# Minibinder substitutions against a SAF domain-containing protein

The target was a SAF domain-containing protein from Microbacteriaceae, and the sequence used may represent just one domain of it.

Target sequence: MTLTSLLPSLRKSIPDPFVIDRWPEWTHLTTIDVVVSGVSLLRLVELCDTPCVHIAAAVVPGTHGRPSDIEQSSVVVAQVVEIPREGALILDADLTRVQAHVSEARLIGRASTQHSVPFSLSAVQPLSAVQSAVLPADLRVGDLIAIPCRGAVCRRQLRSGGAS

The site combined a largely nonpolar patch, formed by helix residues Leu44, Leu47 and Cys48 and the strand from Cys52 to Ile55, with a basic stretch containing Arg155, Arg156 and Arg159. The binder was an 83-residue minibinder.

Starting sequence: MRELVEIEASSPEEARRRAAEVVVLLQNRLDLDAESYRRVRVEVDGEPRPATSPGVRPGSRLAVYIEGSPDPLRELTEDELFQ

All structures and binding effects were predicted computationally, not measured. Each design was made from, and compared with, the baseline, meaning the best design up to that point. Substituted residues always belong to the binder, and their contact partners to the target.

## The binder's loops and neighbouring helix

The first design put phenylalanine in place of Tyr37, a loop residue that rested on the target's Ile55 and Cys154. It scored level with the baseline and was not kept. Phenylalanine touched the same residues, suggesting that the ring made the contact and the hydroxyl added little.

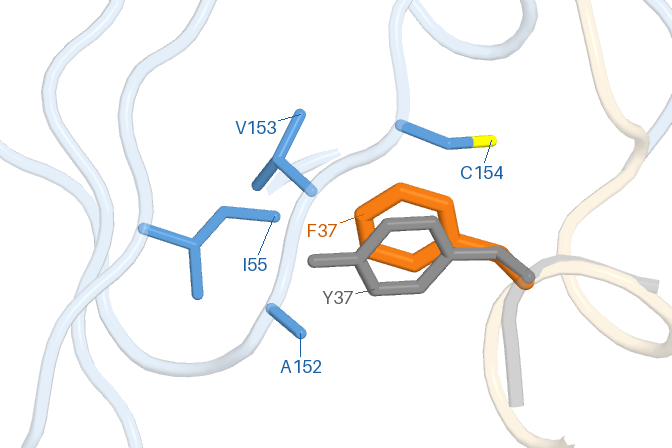
Phenylalanine in place of Tyr37 near target Ile55, Ala152, Val153 and Cys154, with the old side chain gray, the new one orange and target residues blue. Dashes in these pictures mark polar contacts in a single prediction; the text follows the consensus of the predictions, so the two can differ.

Next came valine in place of Arg17, histidine in place of Val24, asparagine in place of Leu32 and lysine in place of Tyr37. In the first helix, Arg17 had grazed target Gly38 and Val24 had packed against Leu44 and His54. Leu32 had brushed Cys154 and Arg156, and Tyr37 had lain on Ile55 and Cys154. The design scored far below the baseline, and no reliable binding arrangement emerged. Polar groups at the nonpolar contacts of positions 24 and 37 were a plausible cause, though no substitution was isolated.

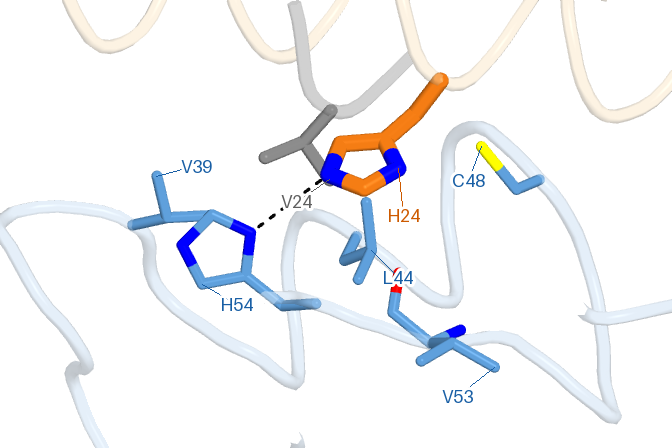
Histidine in place of Val24, with target Val39, Leu44, Cys48, Val53 and His54.

Another design combined arginine in place of Asn28, glycine in place of Asp33, arginine in place of Tyr37 and tyrosine in place of Phe82. Helix residue Asn28 had nestled against target Cys48, Cys52 and Arg155, hydrogen bonding to the Val53 backbone and, through its own backbone, to Arg155. Asp33 had touched Arg156, Tyr37 had met Ile55 and Cys154, and Phe82 had contacted Leu47. Predicted binding was far worse, and the complex could not be modelled with confidence. Adding positive charge and removing an acid beside the target's arginines may have contributed.

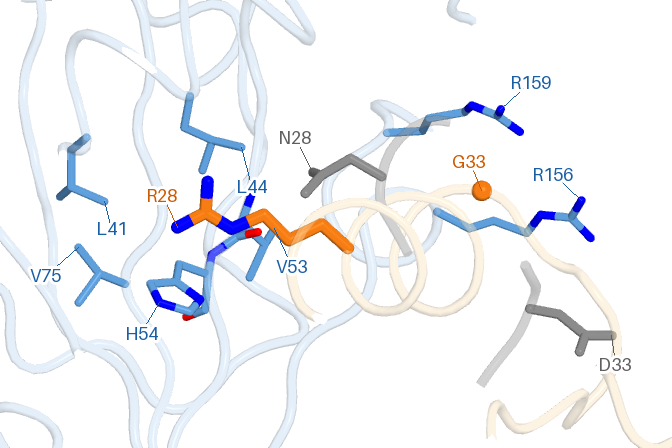
Arginine in place of Asn28 and glycine in place of Asp33, overlaid on the earlier pose with target Leu44, Val53, His54, Arg156 and Arg159 among the residues drawn.

Serine in place of Thr52 removed a methyl group from a loop residue that sat against target Ala56. The score was essentially unchanged, and the starting design remained the baseline. Serine only brushed Glu25, so the Ala56 contact appeared dispensable.

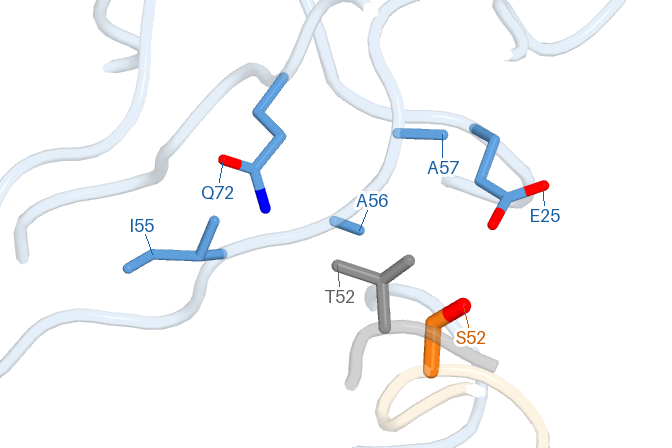
Serine in place of Thr52, with target Glu25, Ile55, Ala56, Ala57 and Gln72.

Phenylalanine in place of Tyr37 and serine in place of Thr52 were then joined by alanine in place of Glu3 and glutamine in place of Leu30. Tyr37 had contacted Ile55 and Cys154, and Thr52 had contacted Ala56. Neither Glu3, in the first strand, nor Leu30, in a loop, had touched the target consistently. This design scored far above the baseline and replaced it, carrying all four substitutions forward.

The binder shifted on the target. Gln30 hydrogen bonded to Arg159 and Ser52 to Glu25, while Phe37 added Ala152 to its partners and Ala3 made no steady contact. The binder's unchanged Gln27 now lay against Ile55 and hydrogen bonded to His54 and the Ile55 backbone. Binder Leu25 and Phe82 stopped packing on Leu47, and Asp31 lost its salt bridge to Arg159. A polar residue at position 30 plausibly suited the basic stretch, but the gain could be credited only to the combination, especially as the changes at 37 and 52 had each been neutral alone.

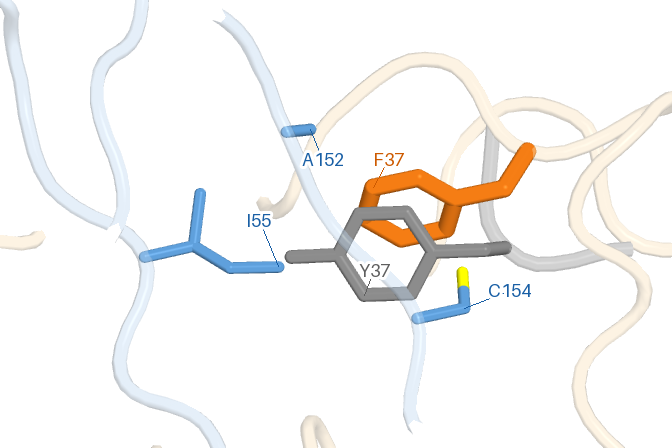
Phenylalanine in place of Tyr37, with target Ile55, Ala152 and Cys154.

The following design had alanine in place of Glu21, isoleucine in place of Leu25, serine in place of Leu32 and tyrosine in place of Phe37. Glu21 had formed a salt bridge with target Arg43 and leaned on Leu47. Leu25 had lightly touched Leu47 and Cys48, Leu32 had skimmed Cys154 and Arg156, and Phe37 had covered Ile55, Ala152 and Cys154. It was predicted to bind far worse and yielded no dependable pose. Removing the salt bridge was one possible cause, whereas tyrosine at 37 had been tolerated in the starting design.

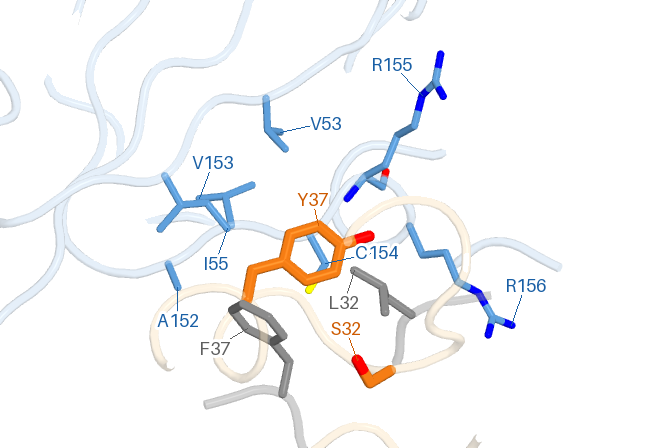
Tyrosine in place of Phe37 and serine in place of Leu32, overlaid on the earlier pose with target Val53, Ile55 and Ala152 through Arg156.

## The target's strand and basic stretch

Histidine in place of Gln27 was tested with glutamate in place of Gln30, serine in place of Ala34 and glutamate in place of Arg39. Gln27 had hydrogen bonded to target His54 and the Ile55 backbone, and Gln30 to Arg159. Ala34 had rested on Gln157, while Arg39, in the second strand, had grazed Ile70 and Gln72. The design scored below the baseline.

Glu30 formed salt bridges with Arg155 and Arg159, Ser34 hydrogen bonded to Arg97 and touched Arg156 and Gln157, and Glu39 brushed Gln72. His27 still packed against Ile55 but lacked glutamine's hydrogen bonds. That loss may have outweighed the new salt bridges, which often contribute little when exposed to water.

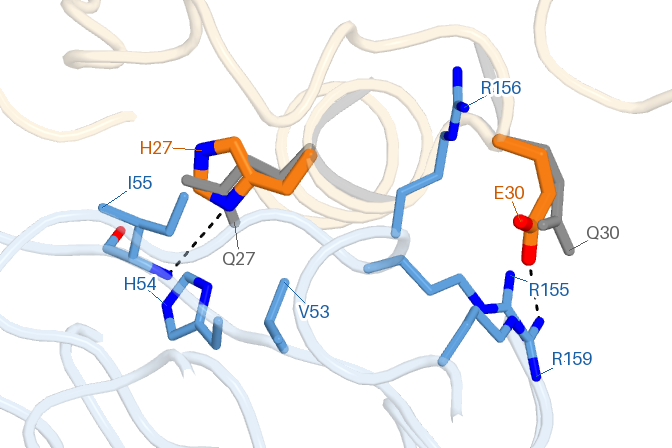
Histidine in place of Gln27 and glutamate in place of Gln30, with target Val53, His54, Ile55, Arg155, Arg156 and Arg159.

Glutamine in place of Asn28 lengthened a side chain that fitted among target Cys48, Cys52, Val53 and Arg155 and hydrogen bonded to the Val53 backbone. The score fell far below the baseline, with no trustworthy placement of the binder. Because the amide was retained, the result suggested that its exact reach mattered.

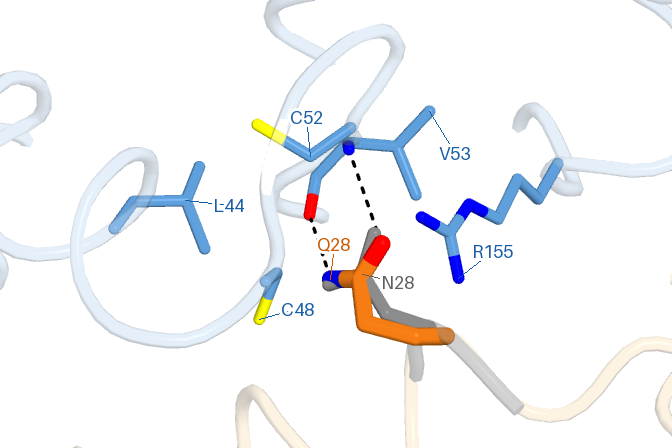
Glutamine in place of Asn28, with target Leu44, Cys48, Cys52, Val53 and Arg155.

A further design carried arginine in place of Ala20, asparagine in place of Gln27, aspartate in place of Asn28 and glutamate in place of Arg39. Ala20 had been at the margin of target Val39, and Arg39 at that of Ile70 and Gln72. Gln27 and Asn28 had both hydrogen bonded to the target strand. This combination was predicted to bind far worse, and its pose was uncertain. Asparagine might have fallen short at 27, and aspartate could not donate a side-chain hydrogen bond at 28, but these effects were not separated.

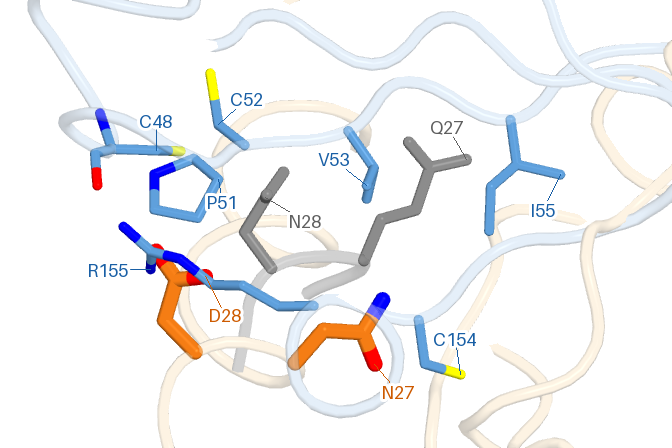
Aspartate in place of Asn28 and asparagine in place of Gln27, overlaid on the earlier pose with target Cys48, Pro51, Cys52, Val53, Ile55, Cys154 and Arg155.

## The binder's first helix

Histidine in place of Ala20, aspartate in place of Glu21, leucine in place of Val24 and alanine in place of Arg39 were introduced together. Glu21 had paired with target Arg43, and Val24 had sat against Val39, Leu44 and His54. Ala20 had made only glancing contact with Val39, as had Arg39 with Ile70 and Gln72. The result scored far below the baseline and gave no convincing complex. A shorter acid might have missed Arg43, or the larger residues at 20 and 24 might have crowded the interface.

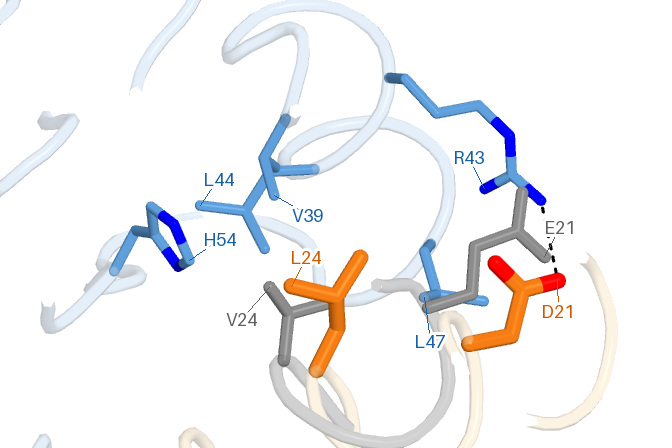
Leucine in place of Val24 and aspartate in place of Glu21, with target Val39, Arg43, Leu44, Leu47 and His54.

Tyrosine in place of Val24 was then tried alone, at the same contact with target Val39, Leu44 and His54. Predicted binding was far worse. Tyrosine kept those partners and hydrogen bonded to the Val39 backbone, and binder Ala20 also packed against Val39. The contacts therefore did not explain the drop. A preference for a small side chain was a reasonable inference, consistent with the histidine and leucine designs.

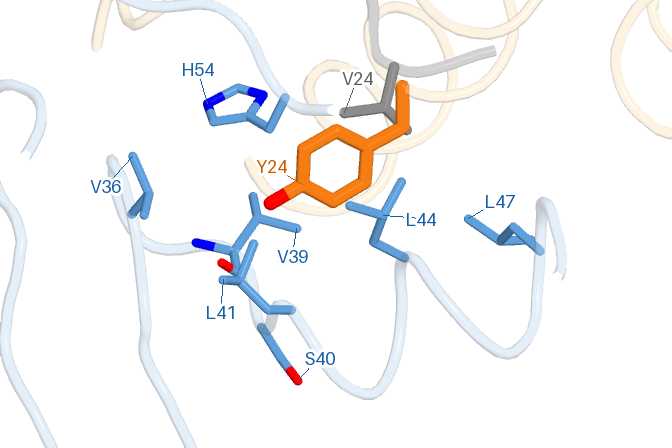
Tyrosine in place of Val24, with target Val36, Val39, Ser40, Leu41, Leu44, Leu47 and His54.

Methionine in place of Glu21 changed the residue that paired with target Arg43 and touched Leu47. This design scored far below the baseline. Methionine lay against Val39 and Leu47, but the salt bridge was gone. Elsewhere, binder Arg17, Leu25 and Gln30 gained packing against Gly38, Leu47 and Arg155 respectively, while Phe37 lost Ala152. Extra packing apparently could not replace a well-placed charge, a reading that also fitted the alanine and aspartate designs.

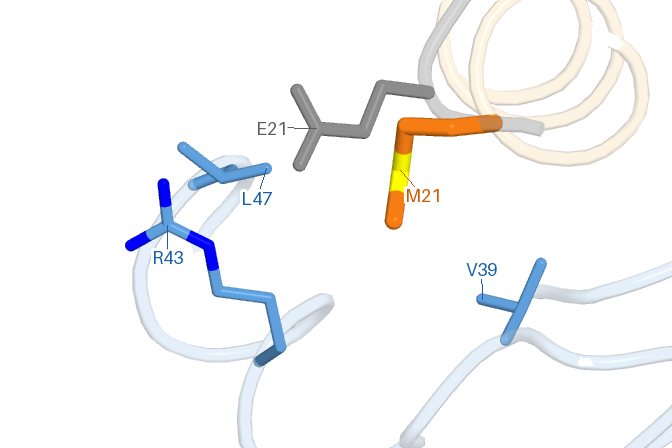
Methionine in place of Glu21, with target Val39, Arg43 and Leu47.

Isoleucine in place of Asn28 put a branched hydrocarbon where the amide had met target Cys48, Cys52, Val53 and Arg155. It was predicted to bind far worse, with no well-defined pose. Isoleucine could not supply the side-chain hydrogen bond to Val53. Taken with arginine, glutamine and aspartate, this pointed to a need for a short hydrogen-bond donor.

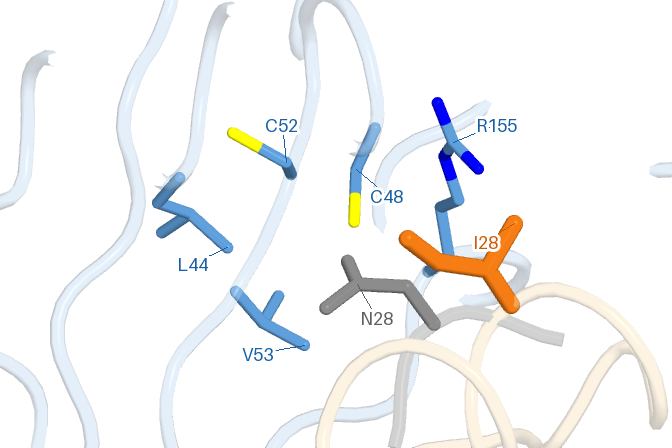
Isoleucine in place of Asn28, overlaid on the earlier pose with target Leu44, Cys48, Cys52, Val53 and Arg155.

## The binder's periphery and second strand

Proline in place of Leu73 altered a loop residue with no steady target contact. The design scored above the baseline and succeeded it. Proline made no steady contact either, leaving the gain unexplained by contacts at this position. It may have stiffened the loop.

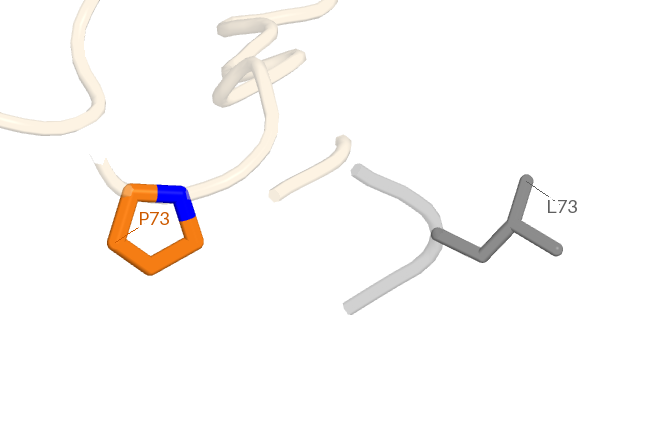
Proline in place of Leu73, with the old binder overlaid on the new pose and no target residue near enough to draw.

Leucine in place of Val40 changed a strand residue whose backbone hydrogen bonded to target Gln72. It scored far below the baseline. Leu40 had no consistent target contact, and the bond from the binder's Gln30 backbone to Arg156 also disappeared. Valine suits strands better than leucine does, so the substitution may have disturbed the backbone's position.

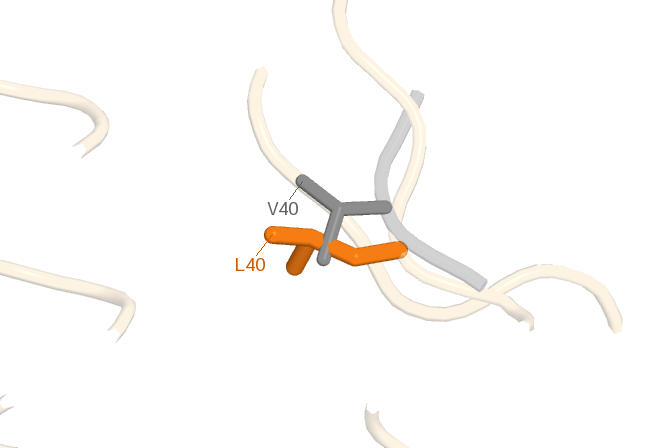
Leucine in place of Val40, with the old binder overlaid on the new pose and no target residue within drawing range.

## The whole interface

The best design was the one that added Pro73 to Ala3, Gln30, Phe37 and Ser52. It scored far above the start, and its interface was predicted with confidence.

Final sequence: MRALVEIEASSPEEARRRAAEVVVLLQNRQDLDAESFRRVRVEVDGEPRPASSPGVRPGSRLAVYIEGSPDPPRELTEDELFQ

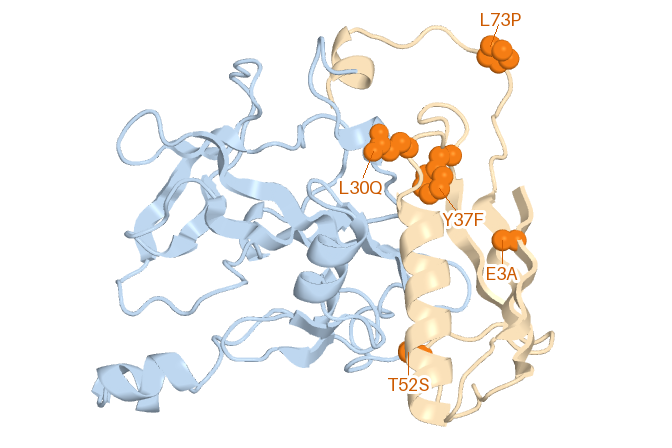
The final complex, with the target pale blue, the binder pale orange and side chains differing from the start as orange spheres.

The predictions favored a binder helix presenting glutamate at 21 to target Arg43, a small nonpolar residue at 24 to Val39 and Leu44, glutamine at 27 to His54 and Ile55, and asparagine at 28 to the Val53 backbone. Support was clearest at 21, 24 and 28, where single substitutions were tested.

Beyond the helix, they favored an aromatic ring at 37 against target Ile55 and Ala152 through Cys154, and valine at 40 with its backbone bonded to Gln72. The best design also had Gln30, Leu32 and Ala34 along the target's stretch from Cys154 to Gln157, and Ser52 bonded to the backbone of target Ser37, though their individual benefits were not established. The changes to avoid, according to the predictions, were bulk at 24, loss of the charge at 21, leucine at 40, and any departure from a short amide at 28.